Scientist: The target is a phage tail assembly protein from Betaproteobacteria: MTKITLKKPIKTPSGEVKAITLTREPTRRDLKAAQQITSNEEDQVWHMICSLSAEKLTIEDTEELTLADMRQVMDTFRKVSGLGD

The starting binder is a nanobody: DVQLVESGGGLVQPGGSLRLSCAASGRTLFLYDTGWFRQAPGKEREFVVAILADDRTYDAVSLEGRFTISRDNAKNTVYLQINSLRPEDTAVYYCASRFGLRATIEAFLRRISYWGQGTLVTVSS

Predicted complex (target, then binder):
Amino acid sequence: MTKITLKKPIKTPSGEVKAITLTREPTRRDLKAAQQITSNEEDQVWHMICSLSAEKLTIEDTEELTLADMRQVMDTFRKVSGLGD
Amino acid sequence: DVQLVESGGGLVQPGGSLRLSCAASGRTLFLYDTGWFRQAPGKEREFVVAILADDRTYDAVSLEGRFTISRDNAKNTVYLQINSLRPEDTAVYYCASRFGLRATIEAFLRRISYWGQGTLVTVSS
Repeated sequence: MTKITLKKPIKTPSGEVKAITLTREPTRRDLKAAQQITSNEEDQVWHMICSLSAEKLTIEDTEELTLADMRQVMDTFRKVSGLGD
Repeated sequence: DVQLVESGGGLVQPGGSLRLSCAASGRTLFLYDTGWFRQAPGKEREFVVAILADDRTYDAVSLEGRFTISRDNAKNTVYLQINSLRPEDTAVYYCASRFGLRATIEAFLRRISYWGQGTLVTVSS
């Protein structure tokens, strides 16, 4: 659905990732699944982002994002989820 | 798992200026709504100023714009600049933060997740 082109591609075990594509809107089920993994609100969001990604990112992959790309991804997630509206 | 440590408090004269710092560890504050509250002796804690995750800022109208907030993302630190200090500004100043998914002032004021220990500002008469 929405593609975020990274300013700095990240390296993963499966190769270089140049974009993060959020394939659908998150649902309440996605949130509940994330809440079962962690009680930390920020981590819940990263888990949802990874689950929605076409690139099949892991949480560890997200640690390689620059701060600028981290902000870009989070801003896009807020728009896709409707939480920023 | 966010720790907030305030610094920069002290004794100042009326009309002076002071900058408080809130250093954060554990998480990067630029995804967080962060702000300052204060509590004067015998009074309830009150909102002073906030900077939201989307960089918007809000201040309490009663403070007449004398309080300015900023964020240094590289240092993971939020600053409170206090100008034209008055004796009634004497208080313990607290840094406060929450994850800024909605990034609205209403959400920030409704629920704070992390508090610092506070730093005392004393304005002598």

How does it sit?

Colleague: Every structure and binding outcome here is computed rather than measured. Numbering runs sequentially along each chain. The binder's Phe30 and Leu31 in CDR1, and Phe99 and Leu101 in CDR3, cover a mostly helical target patch including Val45, Leu67, Met70, Met74 and Phe77. Alongside, binder arginines meet the target's acidic Glu41, Glu42 and Asp43.

Scientist: Binder Leu31 rests on target Met70 and Met74, and Asp55 in CDR2 pairs with target Arg71. Does Leu31Arg+Asp55Leu strengthen binding?

Colleague: No, predicted binding gets much weaker, and no reliable pose emerges. Putting charge against methionines or removing the salt bridge could each be responsible.

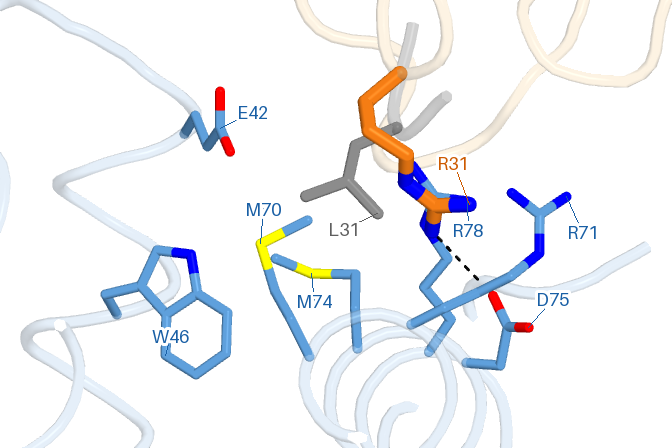
Leu31Arg, old side chain gray and new orange, with target residues including Met70 and Met74 in blue. The close-ups each come from a single predicted structure, whose polar contacts are dashed; the text counts only contacts that most of the models share.

Scientist: Binder Phe99 lies against target Glu41, Glu42, Val45 and Met74. Is Phe99Arg an upgrade or a downgrade?

Colleague: A large predicted downgrade, without a convincing pose. Despite the nearby acids, this spot probably needs a bulky nonpolar group.

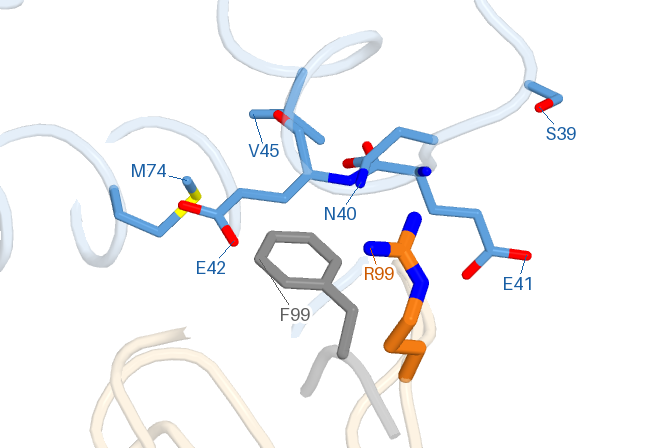
Phe99Arg with target Glu41, Glu42, Val45 and Met74.

Scientist: Ala103 in CDR3 has no stable target contact. I wonder how Ala103Asn affects recognition.

Colleague: Modelled recognition looks essentially the same. The asparagine and binder Leu31's backbone hydrogen-bond to target Arg78, and binder Arg56 pairs with target Asp85. These bonds may only repay the cost of displacing water.

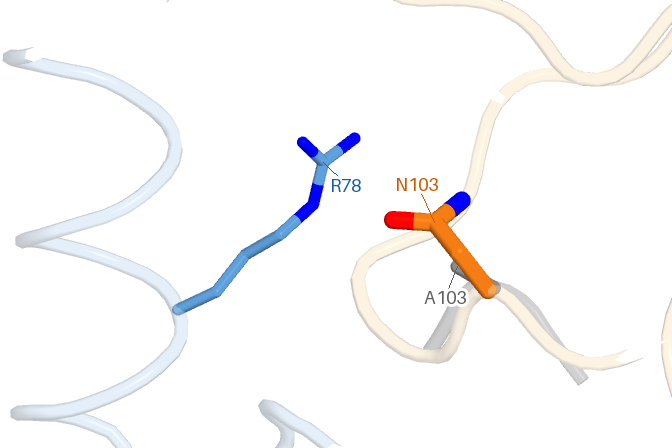
Ala103Asn with target Arg78.

Scientist: Ser113 in CDR3 grazes target Glu41. What's the verdict on Ser113Arg?

Colleague: Indifferent: no real change is predicted. The arginine finds no lasting partner, and target Glu41 simply trades binder Arg111 for Arg98.

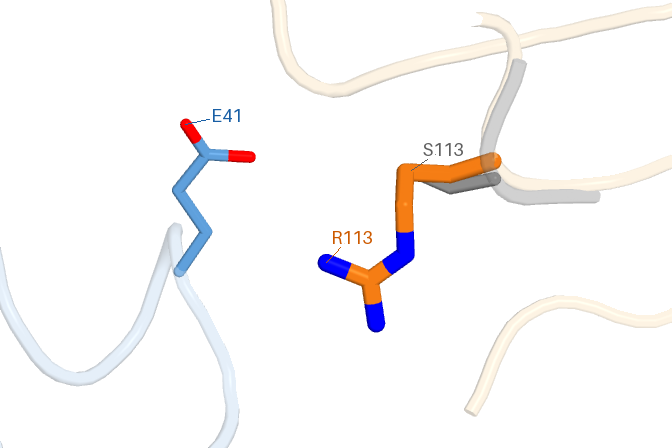
Ser113Arg with target Glu41.

Scientist: Arg27 in CDR1 hydrogen-bonds to target Asn40 and forms salt bridges with Glu42 and Asp43. True or false: Arg27Tyr would outperform the parent, our best design so far.

Colleague: False, it is expected to underperform badly. No dependable pose appears, plausibly because neutral tyrosine cannot replace those salt bridges.

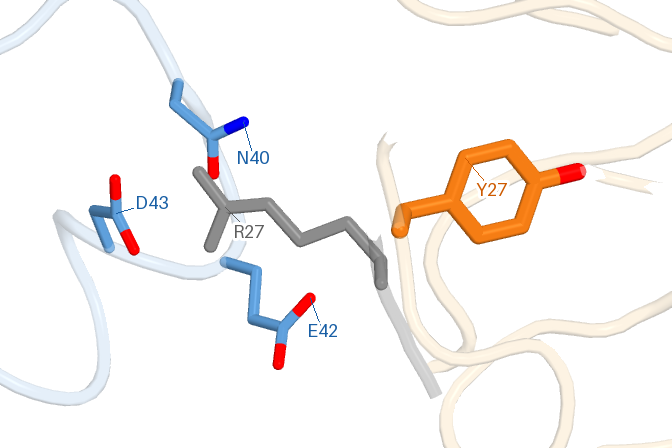
Arg27Tyr with target Asn40, Glu42 and Asp43.

Scientist: Back at the binder's unengaged Ala103, does Ala103Leu strengthen binding?

Colleague: Yes, predicted binding strengthens, and this mutant replaces the starting design as parent. Leucine leans on target Arg78. Arginine's long hydrocarbon stem offers a packing surface, which apparently rewards leucine more than hydrogen bonding rewards asparagine.

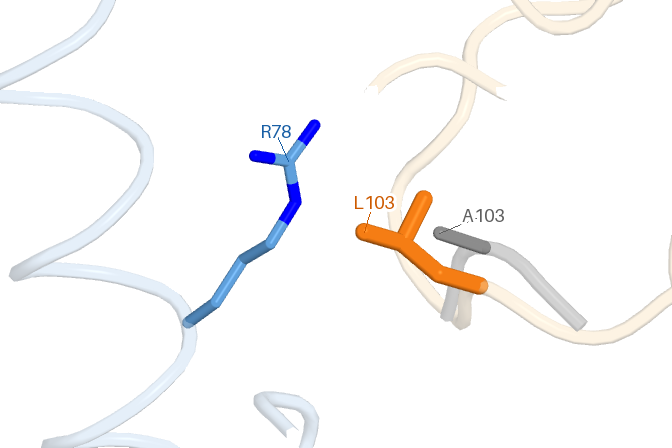
Ala103Leu with target Arg78.

Scientist: Ile105 in CDR3 makes no persistent target contact. Is Ile105Leu an upgrade or a downgrade?

Colleague: A computed upgrade, so it joins the parent. Leucine makes no persistent contact either, leaving the gain unexplained.

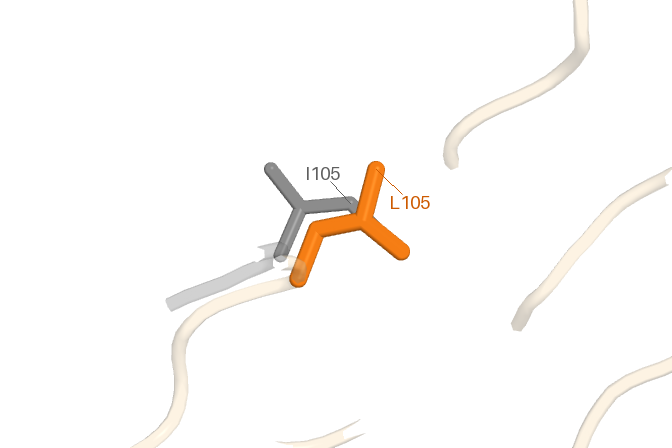
Ile105Leu, with no target residue near enough to draw.

Scientist: Binder Phe30 sits against target Leu67 and Arg71. Could you explain how Phe30Gly affects recognition?

Colleague: Predicted recognition is about unchanged, so the parent stays. Glycine's backbone bonds to target Arg71, and binder Thr28 and Leu31 gain contacts while CDR3 loses some. That rearrangement may offset the missing ring.

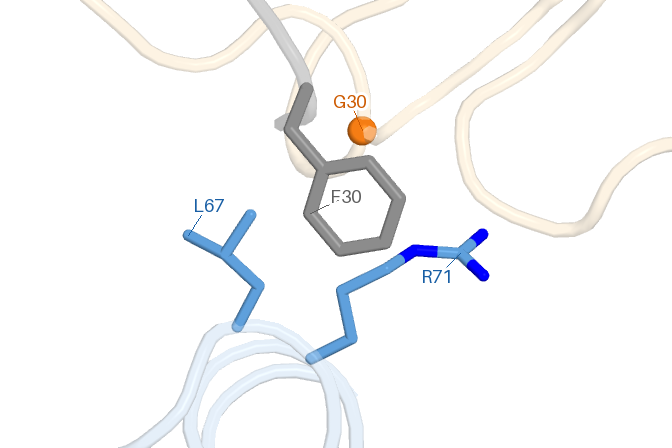
Phe30Gly with target Leu67 and Arg71.

Scientist: Tyr32 in CDR1 both presses against target Glu42 and hydrogen-bonds to it. What's the verdict on Tyr32Met?

Colleague: Unfavorable: weaker predicted binding. Methionine keeps neither contact, which seems to outweigh binder Arg111 regaining target Glu41.

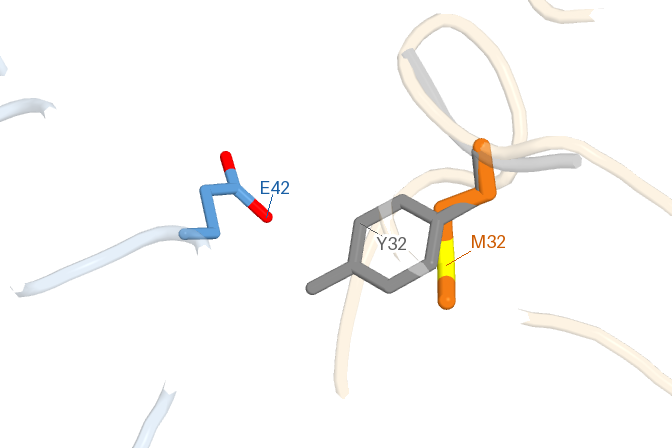
Tyr32Met with target Glu42.

Scientist: Asp54 in CDR2 brushes target Arg71, while binder Phe99 covers target Glu41, Glu42, Val45 and Met74. True or false: Asp54Arg+Phe99Leu would outperform the parent.

Colleague: False, it is predicted to underperform. The arginine pairs with target Asp75 but lies against the similarly charged Arg71. Leucine misses target Val45 and Met74, and binder Leu101 loses target Phe77. Repulsion, thinner packing or both could be to blame.

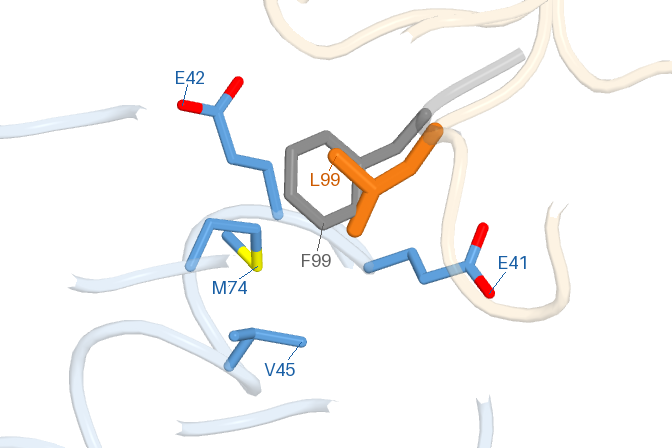
Phe99Leu with target Glu41, Glu42, Val45 and Met74.

Scientist: Binder Asp54 and Ser113 only skim target Arg71 and Glu41, respectively. Does Asp54Glu+Ser113Leu strengthen binding?

Colleague: No, modelled binding gets weaker. The glutamate remains marginal, the leucine has no stable partner, and binder Tyr114 loses its hydrogen bond to target Asn40. That loss may matter, but neither substitution can be singled out.

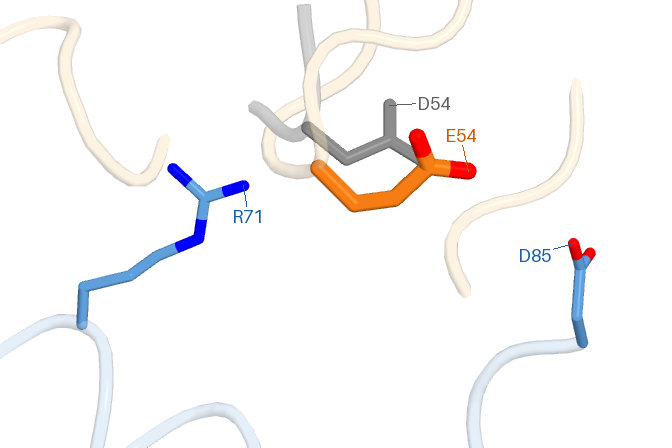
Asp54Glu with target Arg71 and Asp85.

Scientist: Returning to binder Tyr32 and its hold on target Glu42, is Tyr32Gln an upgrade or a downgrade?

Colleague: A steep predicted downgrade. Glutamine keeps the hydrogen bond but not the packing, and target Glu41 switches from binder Arg98 to Arg111. Together with methionine's result, this suggests the aromatic ring matters.

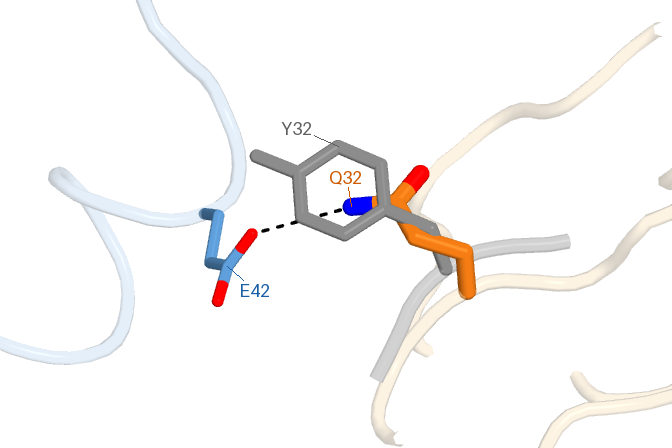
Tyr32Gln with target Glu42.

Scientist: Arg98 in CDR3 forms a salt bridge with target Glu41. I wonder what Arg98His does to recognition.

Colleague: Computed recognition looks much the same, and arginine stays. Histidine hydrogen-bonds to that glutamate, so a polar contact may suffice.

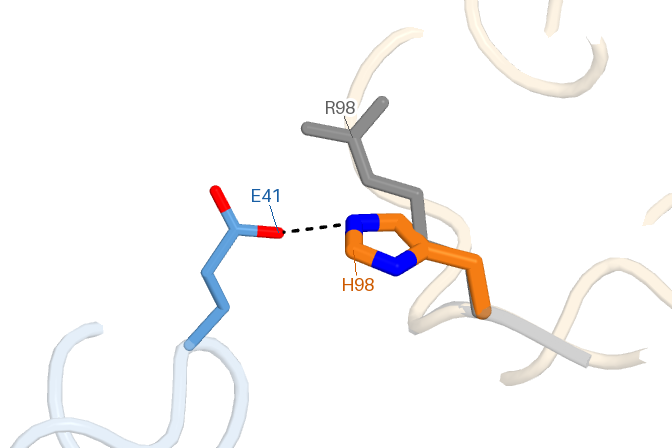
Arg98His with target Glu41.

Scientist: In this parent, binder Asp55 only just reaches target Arg71. What's the verdict on Asp55Trp?

Colleague: Unfavorable: binding is expected to weaken. Tryptophan's contact is equally faint, so the contacts explain little, though losing negative charge near an arginine could hurt.

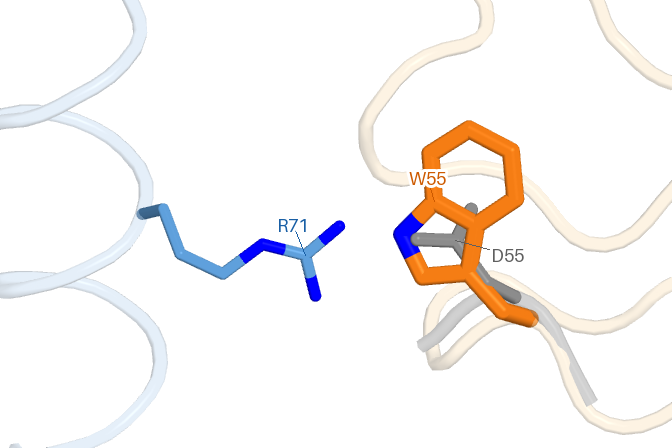
Asp55Trp with target Arg71.

Scientist: Binder Phe30 still rests on target Leu67 and Arg71. True or false: Phe30Ile would outperform the parent.

Colleague: True, it is predicted to, and it is carried forward. Isoleucine keeps both contacts, and binder Thr28 settles against target Leu67. Since glycine ties with phenylalanine, the ring seems dispensable, and a compact hydrophobic group may fit better.

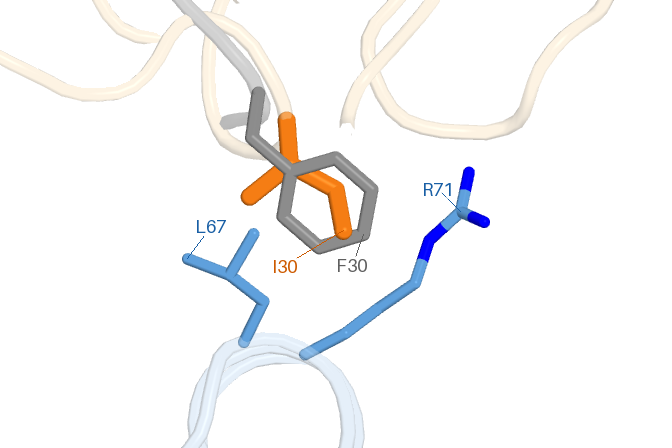
Phe30Ile with target Leu67 and Arg71.

Scientist: In CDR3, Leu101 nestles against target Val45, Phe77 and Leu83, and Tyr114 bonds to target Asn40. Does Leu101Ser+Tyr114Leu strengthen binding?

Colleague: No, predicted binding is far weaker. Serine instead meets target Arg78 and Gly82 and bonds to Asp85, while the new leucine is disengaged. CDR1 gains hydrogen bonds, but its Arg27 loses both salt bridges. Removing a hydrophobic anchor probably contributes, though the substitutions cannot be separated.

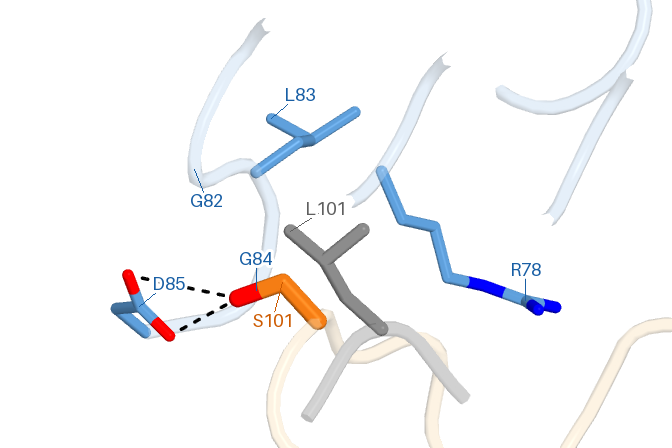
Leu101Ser, with the old binder overlaid on the new pose, beside target Arg78, Gly82, Leu83 and Asp85.

Scientist: Binder Arg27 engages target Asn40, Glu42 and Asp43. Is Arg27Glu an upgrade or a downgrade?

Colleague: A modelled downgrade. Glutamate sits near both acids, presumably turning attraction into repulsion. The contacts don't explain why tyrosine costs its own, earlier parent more.

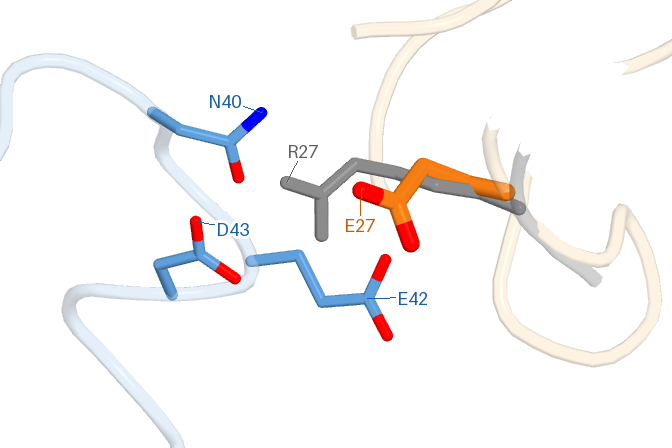
Arg27Glu with target Asn40, Glu42 and Asp43.

Scientist: In CDR1, Thr28 lies on target Leu67, and Asp33 has no regular target partner. How does Thr28Pro+Asp33Asn affect recognition?

Colleague: Predicted recognition improves, and both join the parent. Proline rests on target Met70, while asparagine remains unengaged. Proline might stiffen the loop, or shedding negative charge might suit the acidic patch; neither earns sole credit.

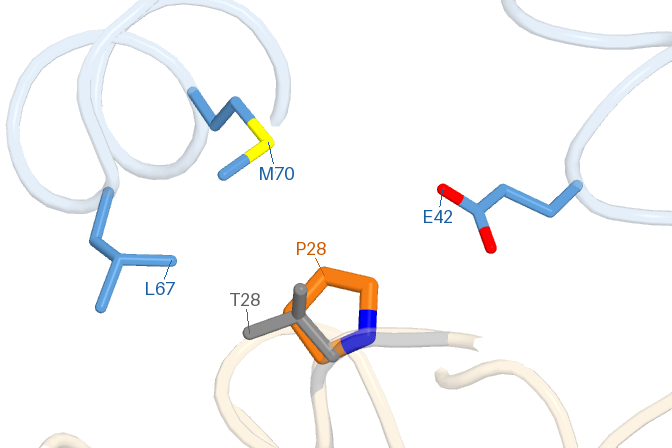
Thr28Pro with target Glu42, Leu67 and Met70.

Scientist: Binder Arg27 pairs with target Glu42 and Asp43, and binder Phe99 spans target Glu41, Glu42, Val45 and Met74. What's the verdict on Arg27Leu+Phe99His?

Colleague: Unfavorable: much weaker predicted binding. Leucine merely grazes target Glu42, and binder Asp1 loses its bond to target Asn40. Histidine keeps phenylalanine's neighbors but is more polar. The lost salt bridges are a likely cause, though histidine may contribute.

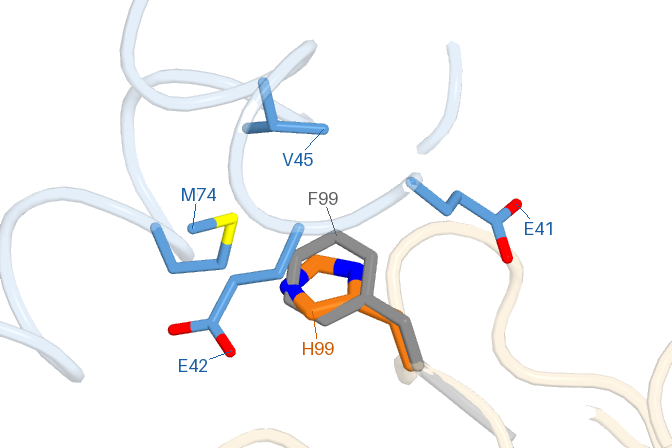
Phe99His with target Glu41, Glu42, Val45 and Met74.

Scientist: Which design comes out best?

Colleague: The one carrying Thr28Pro+Phe30Ile+Asp33Asn+Ala103Leu+Ile105Leu, predicted to bind far better than the start, with a confidently modelled interface: DVQLVESGGGLVQPGGSLRLSCAASGRPLILYNTGWFRQAPGKEREFVVAILADDRTYDAVSLEGRFTISRDNAKNTVYLQINSLRPEDTAVYYCASRFGLRLTLEAFLRRISYWGQGTLVTVSS

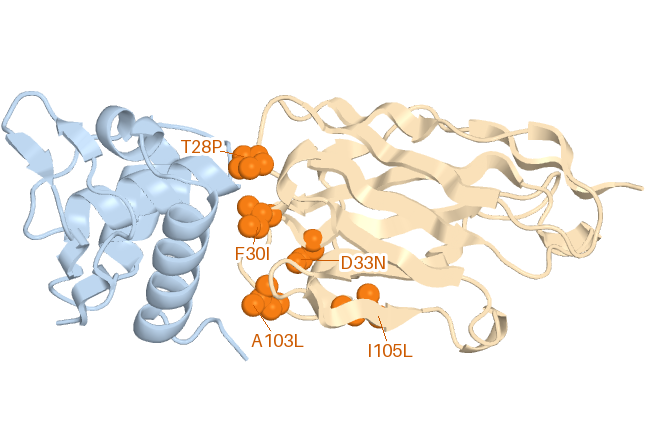
The final complex, target pale blue and binder pale orange, with side chains that differ from the start as orange spheres.

Scientist: What does this target want from a binder?

Colleague: The predictions favor a hydrophobic center with complementary charges around it. In the center, they favor the binder's aromatic Phe99 and nonpolar Leu31 and Leu101 over target Val45, Met70, Met74, Phe77 and Leu83, though evidence for those two binder leucines comes from double mutants. At the target's acidic edge, they favor positive Arg27 and aromatic, hydrogen-bonding Tyr32 on the binder, and near target Arg71, an acidic binder residue at 55.

They also favor aliphatic side chains at binder positions 30 and 103, against target Leu67, Arg71 and Arg78, along with binder Leu105 and the Pro28 and Asn33 pair, for less certain reasons. The predictions argue against putting charged or small polar groups in the center, removing the charge at binder position 27 or the ring at 32, and assuming that an extra hydrogen bond will improve predicted binding.